The target is a LytR/AlgR family response regulator transcription factor from Bacteroidota.

Target sequence: RPSPELPETPYLLVNVNKKRVKIFLADILYIESKKEYINIVTSQQAYLTKYPLGEIDQQLDKARFIRIHRSFIVAKEKIRAFNSAEVEIGGEQIPIGRSYKELVLSMLGEPLG

Starting minibinder: EEEIVVAQRLDNVEDMSPEEILEDARDYARWKRRKRRDLRSFRLVEIELFYEGDIVYIYYYFRR

Computed backbone of the complex, before any changes:
């Protein structure tokens, strides 16, 4: 009886308060670098985990996530609006770092009317 | 005079100049001030960078 295995929904597996937690990529809005932790903000809640932002950046799917600032990685599909200075995600305006502006704006596209 | 200090740790900064780090830091501080209600009555007065190899510790001094 053929029953094709469904593909796994992509997720990050991180340690939060000594628990291993699955955070599905589709739920992530943005990731913030803090002092001891990164803060992974999803549509439902935020997760603090000790993990370097640069290593997360290397592991995240570049088709879904873009680093727009030294302190922020954002989910491209969650961006509601943007200009030369910031992107809007979940009601928050997250800055685009100066050295990231050219690449980010080219990747997010230009309106053609 | 009241002071709040926010701290941040960034890895893999060996390809960044201090000026590039400070530009990004000012944007982060502005965002953080909007995010934290307790910072809204404070003003950012200083940013310090402390390097340990390819890691930089950034301290943001907010005062009122």
């Amino acid at each position: 009886r053929p029953s094709p295995e469904l593909p796994e929904t992509p997720y990050l597996l991180v340690n939060v308060n000594k628990k291993r937690v699955k955070i599905f990529l589709a739920d992530i809005l943005y990731i913030e670098s803090k002092k001891e932790y990164i803060n992974i903000v999803t549509s439902q809640q935020a997760y603090l985990t000790k993990y370097p932002l640069g290593e997360i950046d290397q592991q995240l799917d570049k088709a879904r996530f873009i680093r727009i600032h030294r302190s922020f990685i954002v989910a491209k599909e969650k961006i509601r609006a943007f200009n030369s200075a910031e992107v809007e995600i979940g009601g928050e305006q997250i800055p685009i770092g100066r050295s990231y502006k050219e690449l980010v704006l080219s990747m997010l596209g230009e309106p053609l009317g | 005079e009241e002071e709040i200090v926010v701290a941040q740790r960034l890895d893999n900064v060996e390809d960044m100049s201090p000026e590039e780090i400070l530009e990004d830091a000012r944007d982060y501080a502005r965002w953080k001030r909007r995010k934290r209600r307790d910072l809204r009555s404070f003003r950012l007065v200083e940013i310090e960078l402390f390097y340990e190899g390819d890691i930089v510790y950034i301290y943001y001094y907010f005062r009122r």

All structures and effects on binding here are computed predictions, not measurements.

True or false: N12W with K35V loosens binding? The binder's loop residue Asn12 grazes target Gly54 and Arg70, while its helical Lys35 forms a salt bridge with target Glu92. True, binding is predicted to loosen. The design has no reliable placement, so either a bulky tryptophan or the lost charge could be responsible.

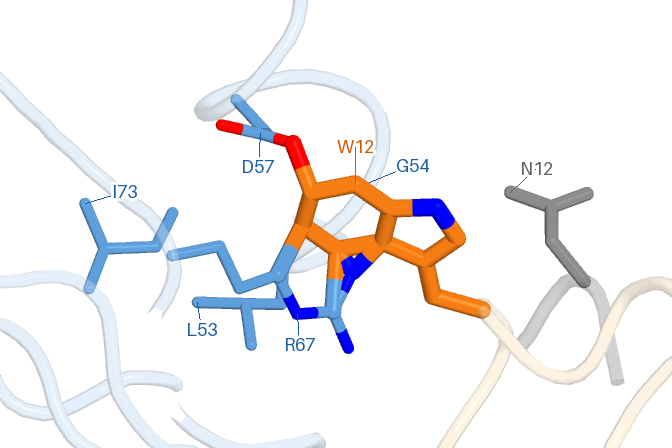
N12W near target Gly54 and Arg67, with the old side chain gray, the new one orange and target residues blue. In every panel, a dashed line is a polar contact in that particular model; the discussion ignores those that don't recur across predictions.

How would you describe the impact of D27S with R34T? On the binder's helix, Asp27 rests against target Pro95 and Arg34 hydrogen-bonds to the backbone of target Gln93. Negligible, by prediction. Ser27 adds a hydrogen bond to target His69 while Thr34 loses contact, perhaps an even trade.

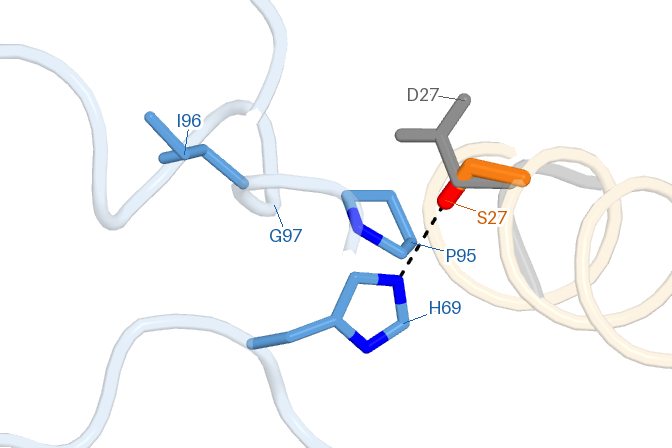
D27S with target His69 and Pro95.

Do E23D, D24E and Y28F make a better binder? Along the helix, Glu23 pairs with target Arg98, Asp24 contacts target His69, Arg70 and Arg98, and Tyr28 hydrogen-bonds to target Glu32 beside Ser71 and Phe72. No, the prediction is a worse one. Its pose is uncertain, and the altered reach of either acid or the missing hydroxyl might be why.

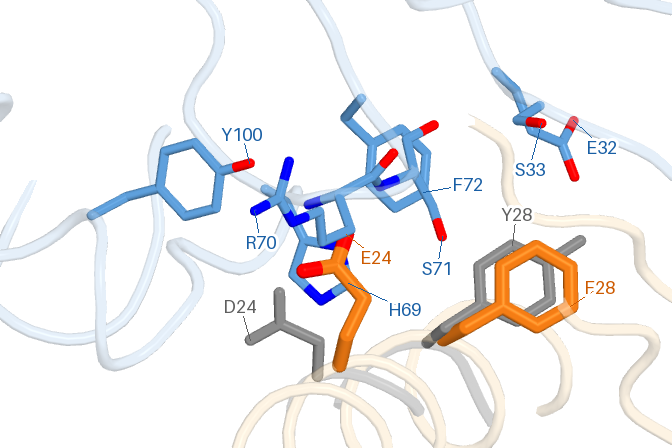
D24E and Y28F, overlaid on the earlier pose, with target Glu32, His69 and Arg70.

Would you expect R9Y with Y28F to destabilise the complex? In the binder's first strand, Arg9 bonds through its backbone to target Ser33 and Lys34 and leans on target Lys35; Tyr28 bonds to target Glu32. Yes, destabilisation is predicted, and no clear pose emerges. Both designs with Phe28 fare worse, which suggests the hydroxyl matters without isolating it.

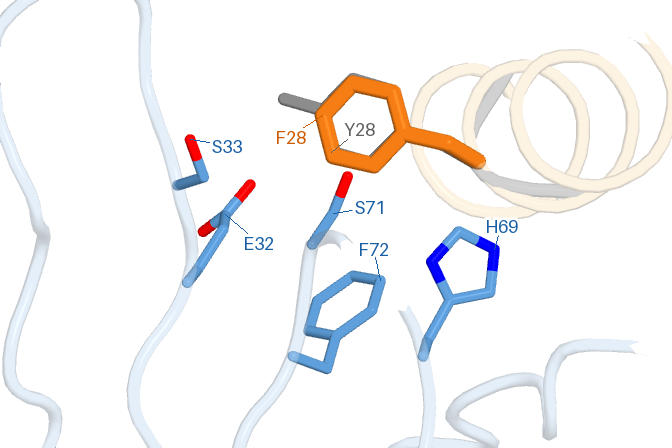
Y28F with target Glu32, Ser71 and Phe72.

Would swapping the baseline for N12G with K35V improve our hit? Binder Asn12 brushes target Gly54 and Arg70, and binder Lys35 pairs with target Glu92. No, it is predicted to be a lateral change. Gly12 makes no lasting contact and Val35 only skims that glutamate. The salt bridge seems dispensable, pointing to Trp12 as the first design's problem.

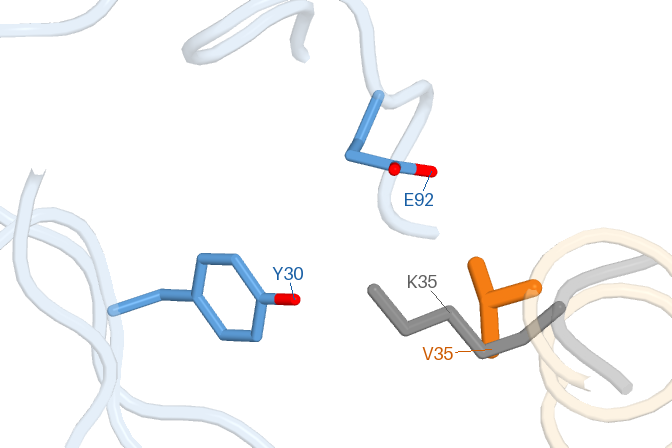
K35V with target Tyr30 and Glu92.

If M16V and D27E were made, would you call the binder stronger or weaker? Its loop residue Met16 lies against target Arg70, and Asp27 against target Pro95. Much stronger, as modelled, and this becomes the baseline. Val16 keeps its contact, while the longer Glu27 both packs against and hydrogen-bonds to target His69. Binder Glu20 also engages target Arg70 and Ser99. The pair may seat the helix better, though neither change can claim sole credit.

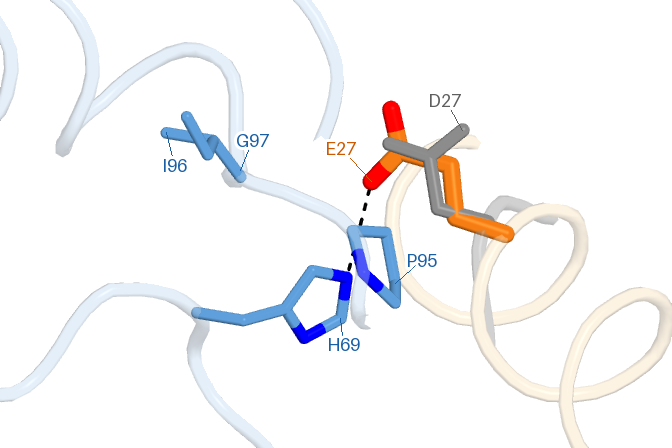
D27E with target His69 and Pro95.

True or false: A7K, E48K and I58V loosen binding? All lie in binder strands, where Ala7 touches target Lys35 and Glu48 and Ile58 have no steady target contact. False, tighter binding is predicted, and all three join the baseline. Local contacts do not explain it: Lys7 sits near a like charge and the others remain uninvolved. The gain may be indirect, as binder Asp11 now bonds to target Gly54 and Arg67, and binder Asn12 to target Arg70.

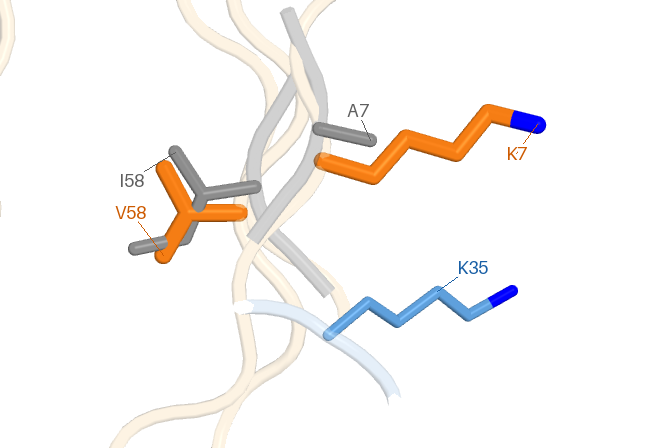
A7K and I58V with target Lys35.

How would you describe the impact of E27L with F42H? Binder Glu27 bonds to target His69 and touches Pro95; Phe42, in a loop, does not engage the target. Strongly negative, by prediction. Leu27 lies against both target residues but cannot hydrogen-bond, a plausible cause, although His42 might affect the fold.

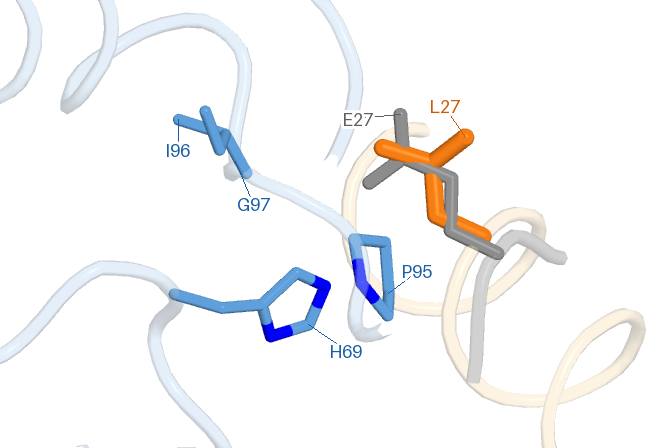
E27L with target His69 and Pro95.

Do I21V and Y57E make a better binder? Its helical Ile21 touches target Arg70, and Tyr57, in the third strand, touches target Lys35. No, predicted binding is about the same, and the baseline stays. Both contacts vanish, so they are probably peripheral.

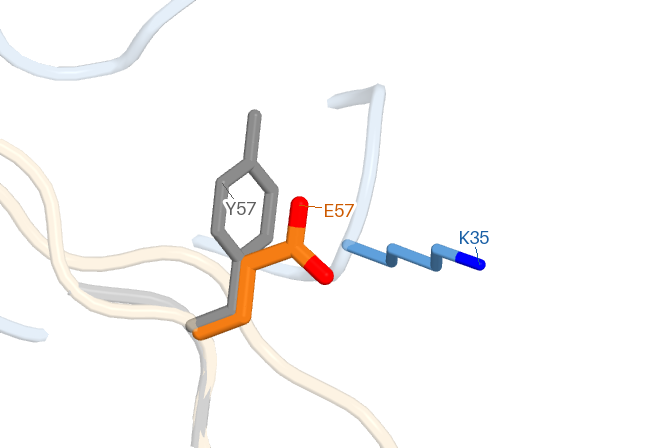
Y57E with target Lys35.

Would you expect N12T, E20L and D24M to destabilise the complex? Binder Asn12 bonds to target Arg70 and Tyr100, Glu20 to target Arg70, Arg98 and Ser99, and Asp24 pairs with target Arg70. Yes, severely, according to the prediction. The binder finds no dependable position, plausibly because greasy side chains replace two acids facing a positive patch.

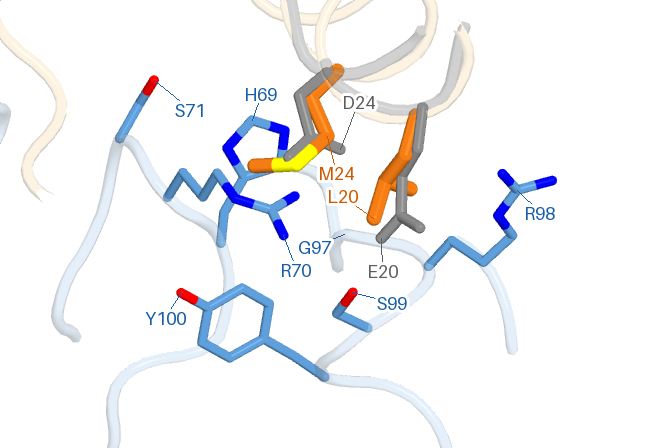
E20L and D24M, overlaid on the earlier pose, with target Arg70, Arg98 and Ser99.

Would swapping the baseline for Q8M, V16F and Y57N improve our hit? Binder Gln8 hydrogen-bonds to target Ser33 and Ser71, Val16 touches target Arg70, and Tyr57 touches target Lys35. No, a major setback is predicted, with the pose unresolved. Since Tyr57 was replaceable earlier, losing Gln8's amide or adding bulk at 16 seems likelier to be responsible.

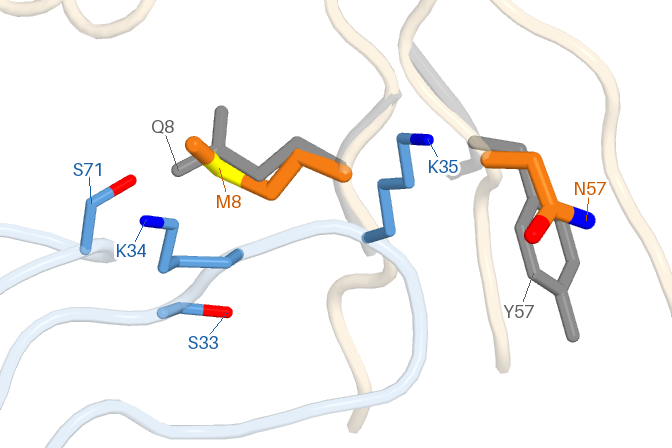
Q8M and Y57N with target Ser33, Lys35 and Ser71.

With L10A, E23D and E27V, would you call the binder stronger or weaker? Its first-strand Leu10 rests on target Arg70, Glu23 pairs with target Arg98, and Glu27 bonds to target His69. Much weaker, as modelled. Asp23 keeps its salt bridge, but Ala10 hardly reaches its partner and Val27 retains only target Pro95. Lost packing and the lost hydrogen bond may both contribute.

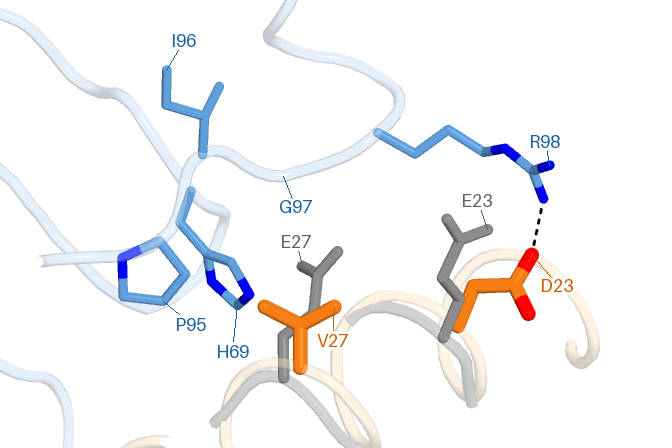
E27V and E23D with target His69, Pro95 and Arg98.

True or false: E27F with K32Y loosens binding? Binder Glu27 bonds to target His69, and the helix's Lys32 pairs with target Glu32 near target Lys34. True, predicted binding falls sharply. No trustworthy pose remains, possibly because two rings displace charged side chains from polar partners.

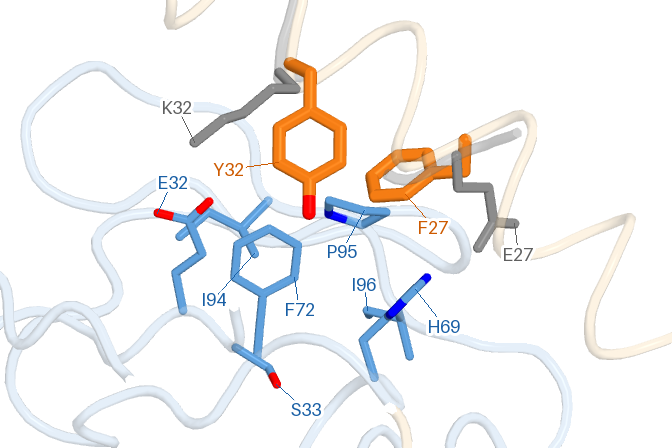
E27F and K32Y, overlaid on the earlier pose, with target Glu32 and His69.

How would you describe the impact of V16T, E19Q and K32Y? Binder Val16 touches target Arg70, while Glu19 and Lys32 form salt bridges with target Arg98 and Glu32 respectively. Very negative, the prediction says. Thr16 adds a hydrogen bond to its arginine, but Gln19 disengages and Tyr32 makes only glancing contact. The lost charge pairs probably outweigh the gain.

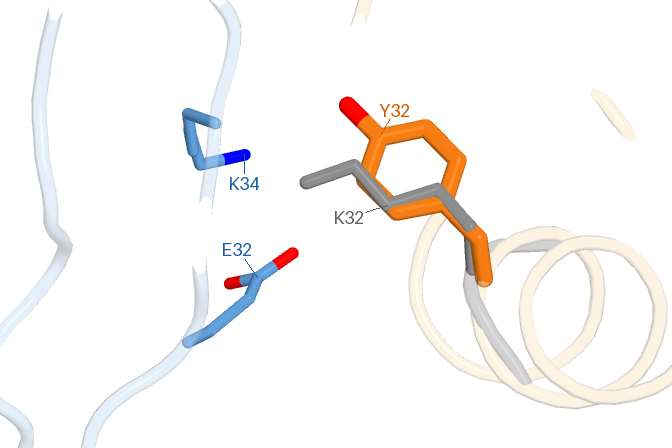
K32Y with target Glu32 and Lys34.

Do L10D, Y28H and R34Y make a better binder? Its Leu10 touches target Arg70, Tyr28 bonds to target Glu32, and Arg34 to the backbone of target Gln93. No, a far worse one is predicted. Asp10 gains a salt bridge and His28 bonds to target Glu32 and Ser71, but Tyr34 loses the backbone bond and binder Lys7 and Gln8 lose contacts. The new polar pairings apparently cannot offset these losses.

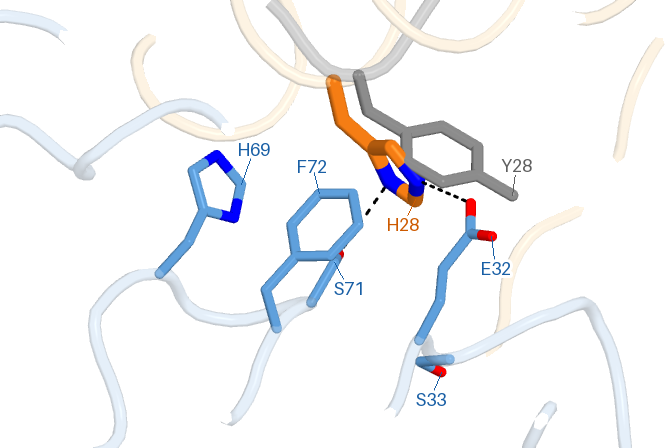
Y28H with target Glu32, Ser71 and Phe72.

Would you expect V13P, E27D and W31F to destabilise the complex? The binder's loop residue Val13 grazes target Arg70, Glu27 bonds to target His69, and helical Trp31 covers target Tyr30, Glu32, Phe72 and Pro95 while bonding to Glu92. Yes, a large loss of stability is predicted. Asp27 misses the histidine, and the smaller Phe31 keeps only the two aromatic neighbours. Binder Asp11 and Asn12 also lose bonds, perhaps because proline reshapes their loop.

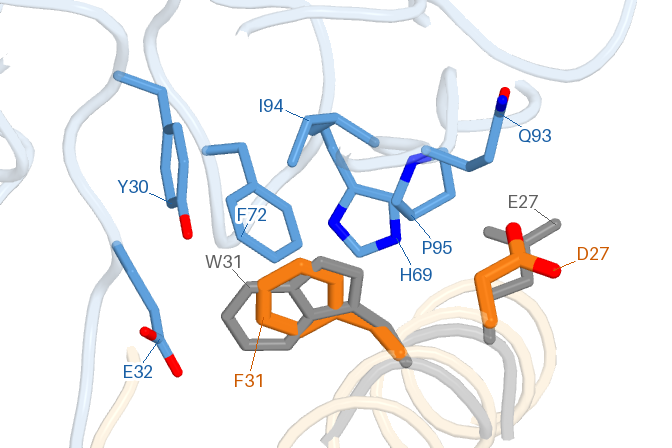
W31F and E27D with target Tyr30, His69, Phe72 and Pro95.

Would swapping the baseline for V16F with I21L improve our hit? Binder Val16 and Ile21 both lie against target Arg70. No, the modelled setback is large. Phe16 extends to target Ser99, Leu21 nearly loses contact, and binder Glu19 and Glu20 each lose a salt bridge. Since position 21 tolerated losing its contact before, crowding by the ring is the likelier cause.

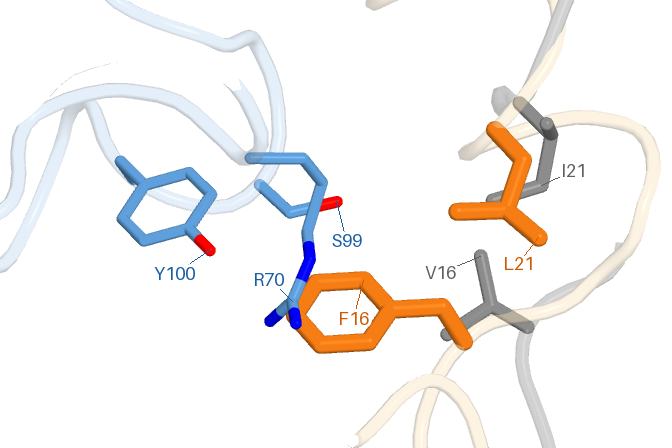
V16F and I21L with target Arg70, Ser99 and Tyr100.

The best design carries A7K, M16V, D27E, E48K and I58V. It is predicted to bind far better than the start, with a confidently modelled interface.

Final sequence: EEEIVVKQRLDNVEDVSPEEILEDAREYARWKRRKRRDLRSFRLVEIKLFYEGDIVYVYYYFRR

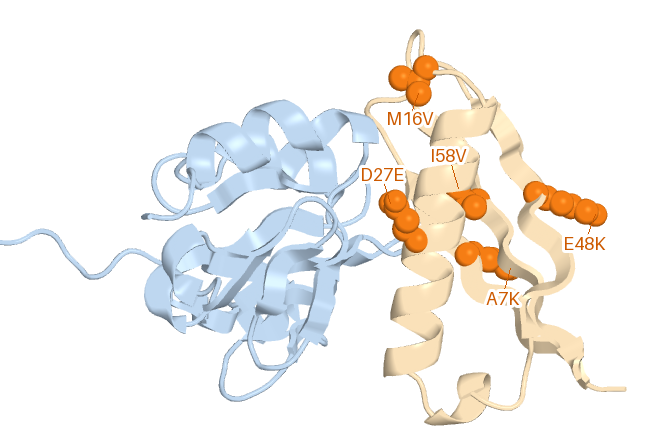
The final complex, with the target pale blue, the binder pale orange and side chains that differ from the start as orange spheres.

For this target, the predictions favor acids at binder positions 19, 20, 23 and 24, facing target Arg70 and Arg98, and a glutamate at 27 that reaches target His69. They favor large aromatics able to donate hydrogen bonds, Tyr28 and Trp31, over target Phe72, with binder Lys32 pairing with target Glu32. Binder Gln8 and Arg9 hold the target's Ser33–Lys35 stretch, Asp11 and Asn12 add polar contacts, and Leu10 and a compact Val16 flank target Arg70. Binder positions 21, 35 and 57 look more forgiving.

The predictions argue against bulky rings at 12 and 16, hydrophobic replacements for the helix's acids, and trading away Tyr28's hydroxyl or Lys32's charge. Because every design combines changes, these preferences remain inferences.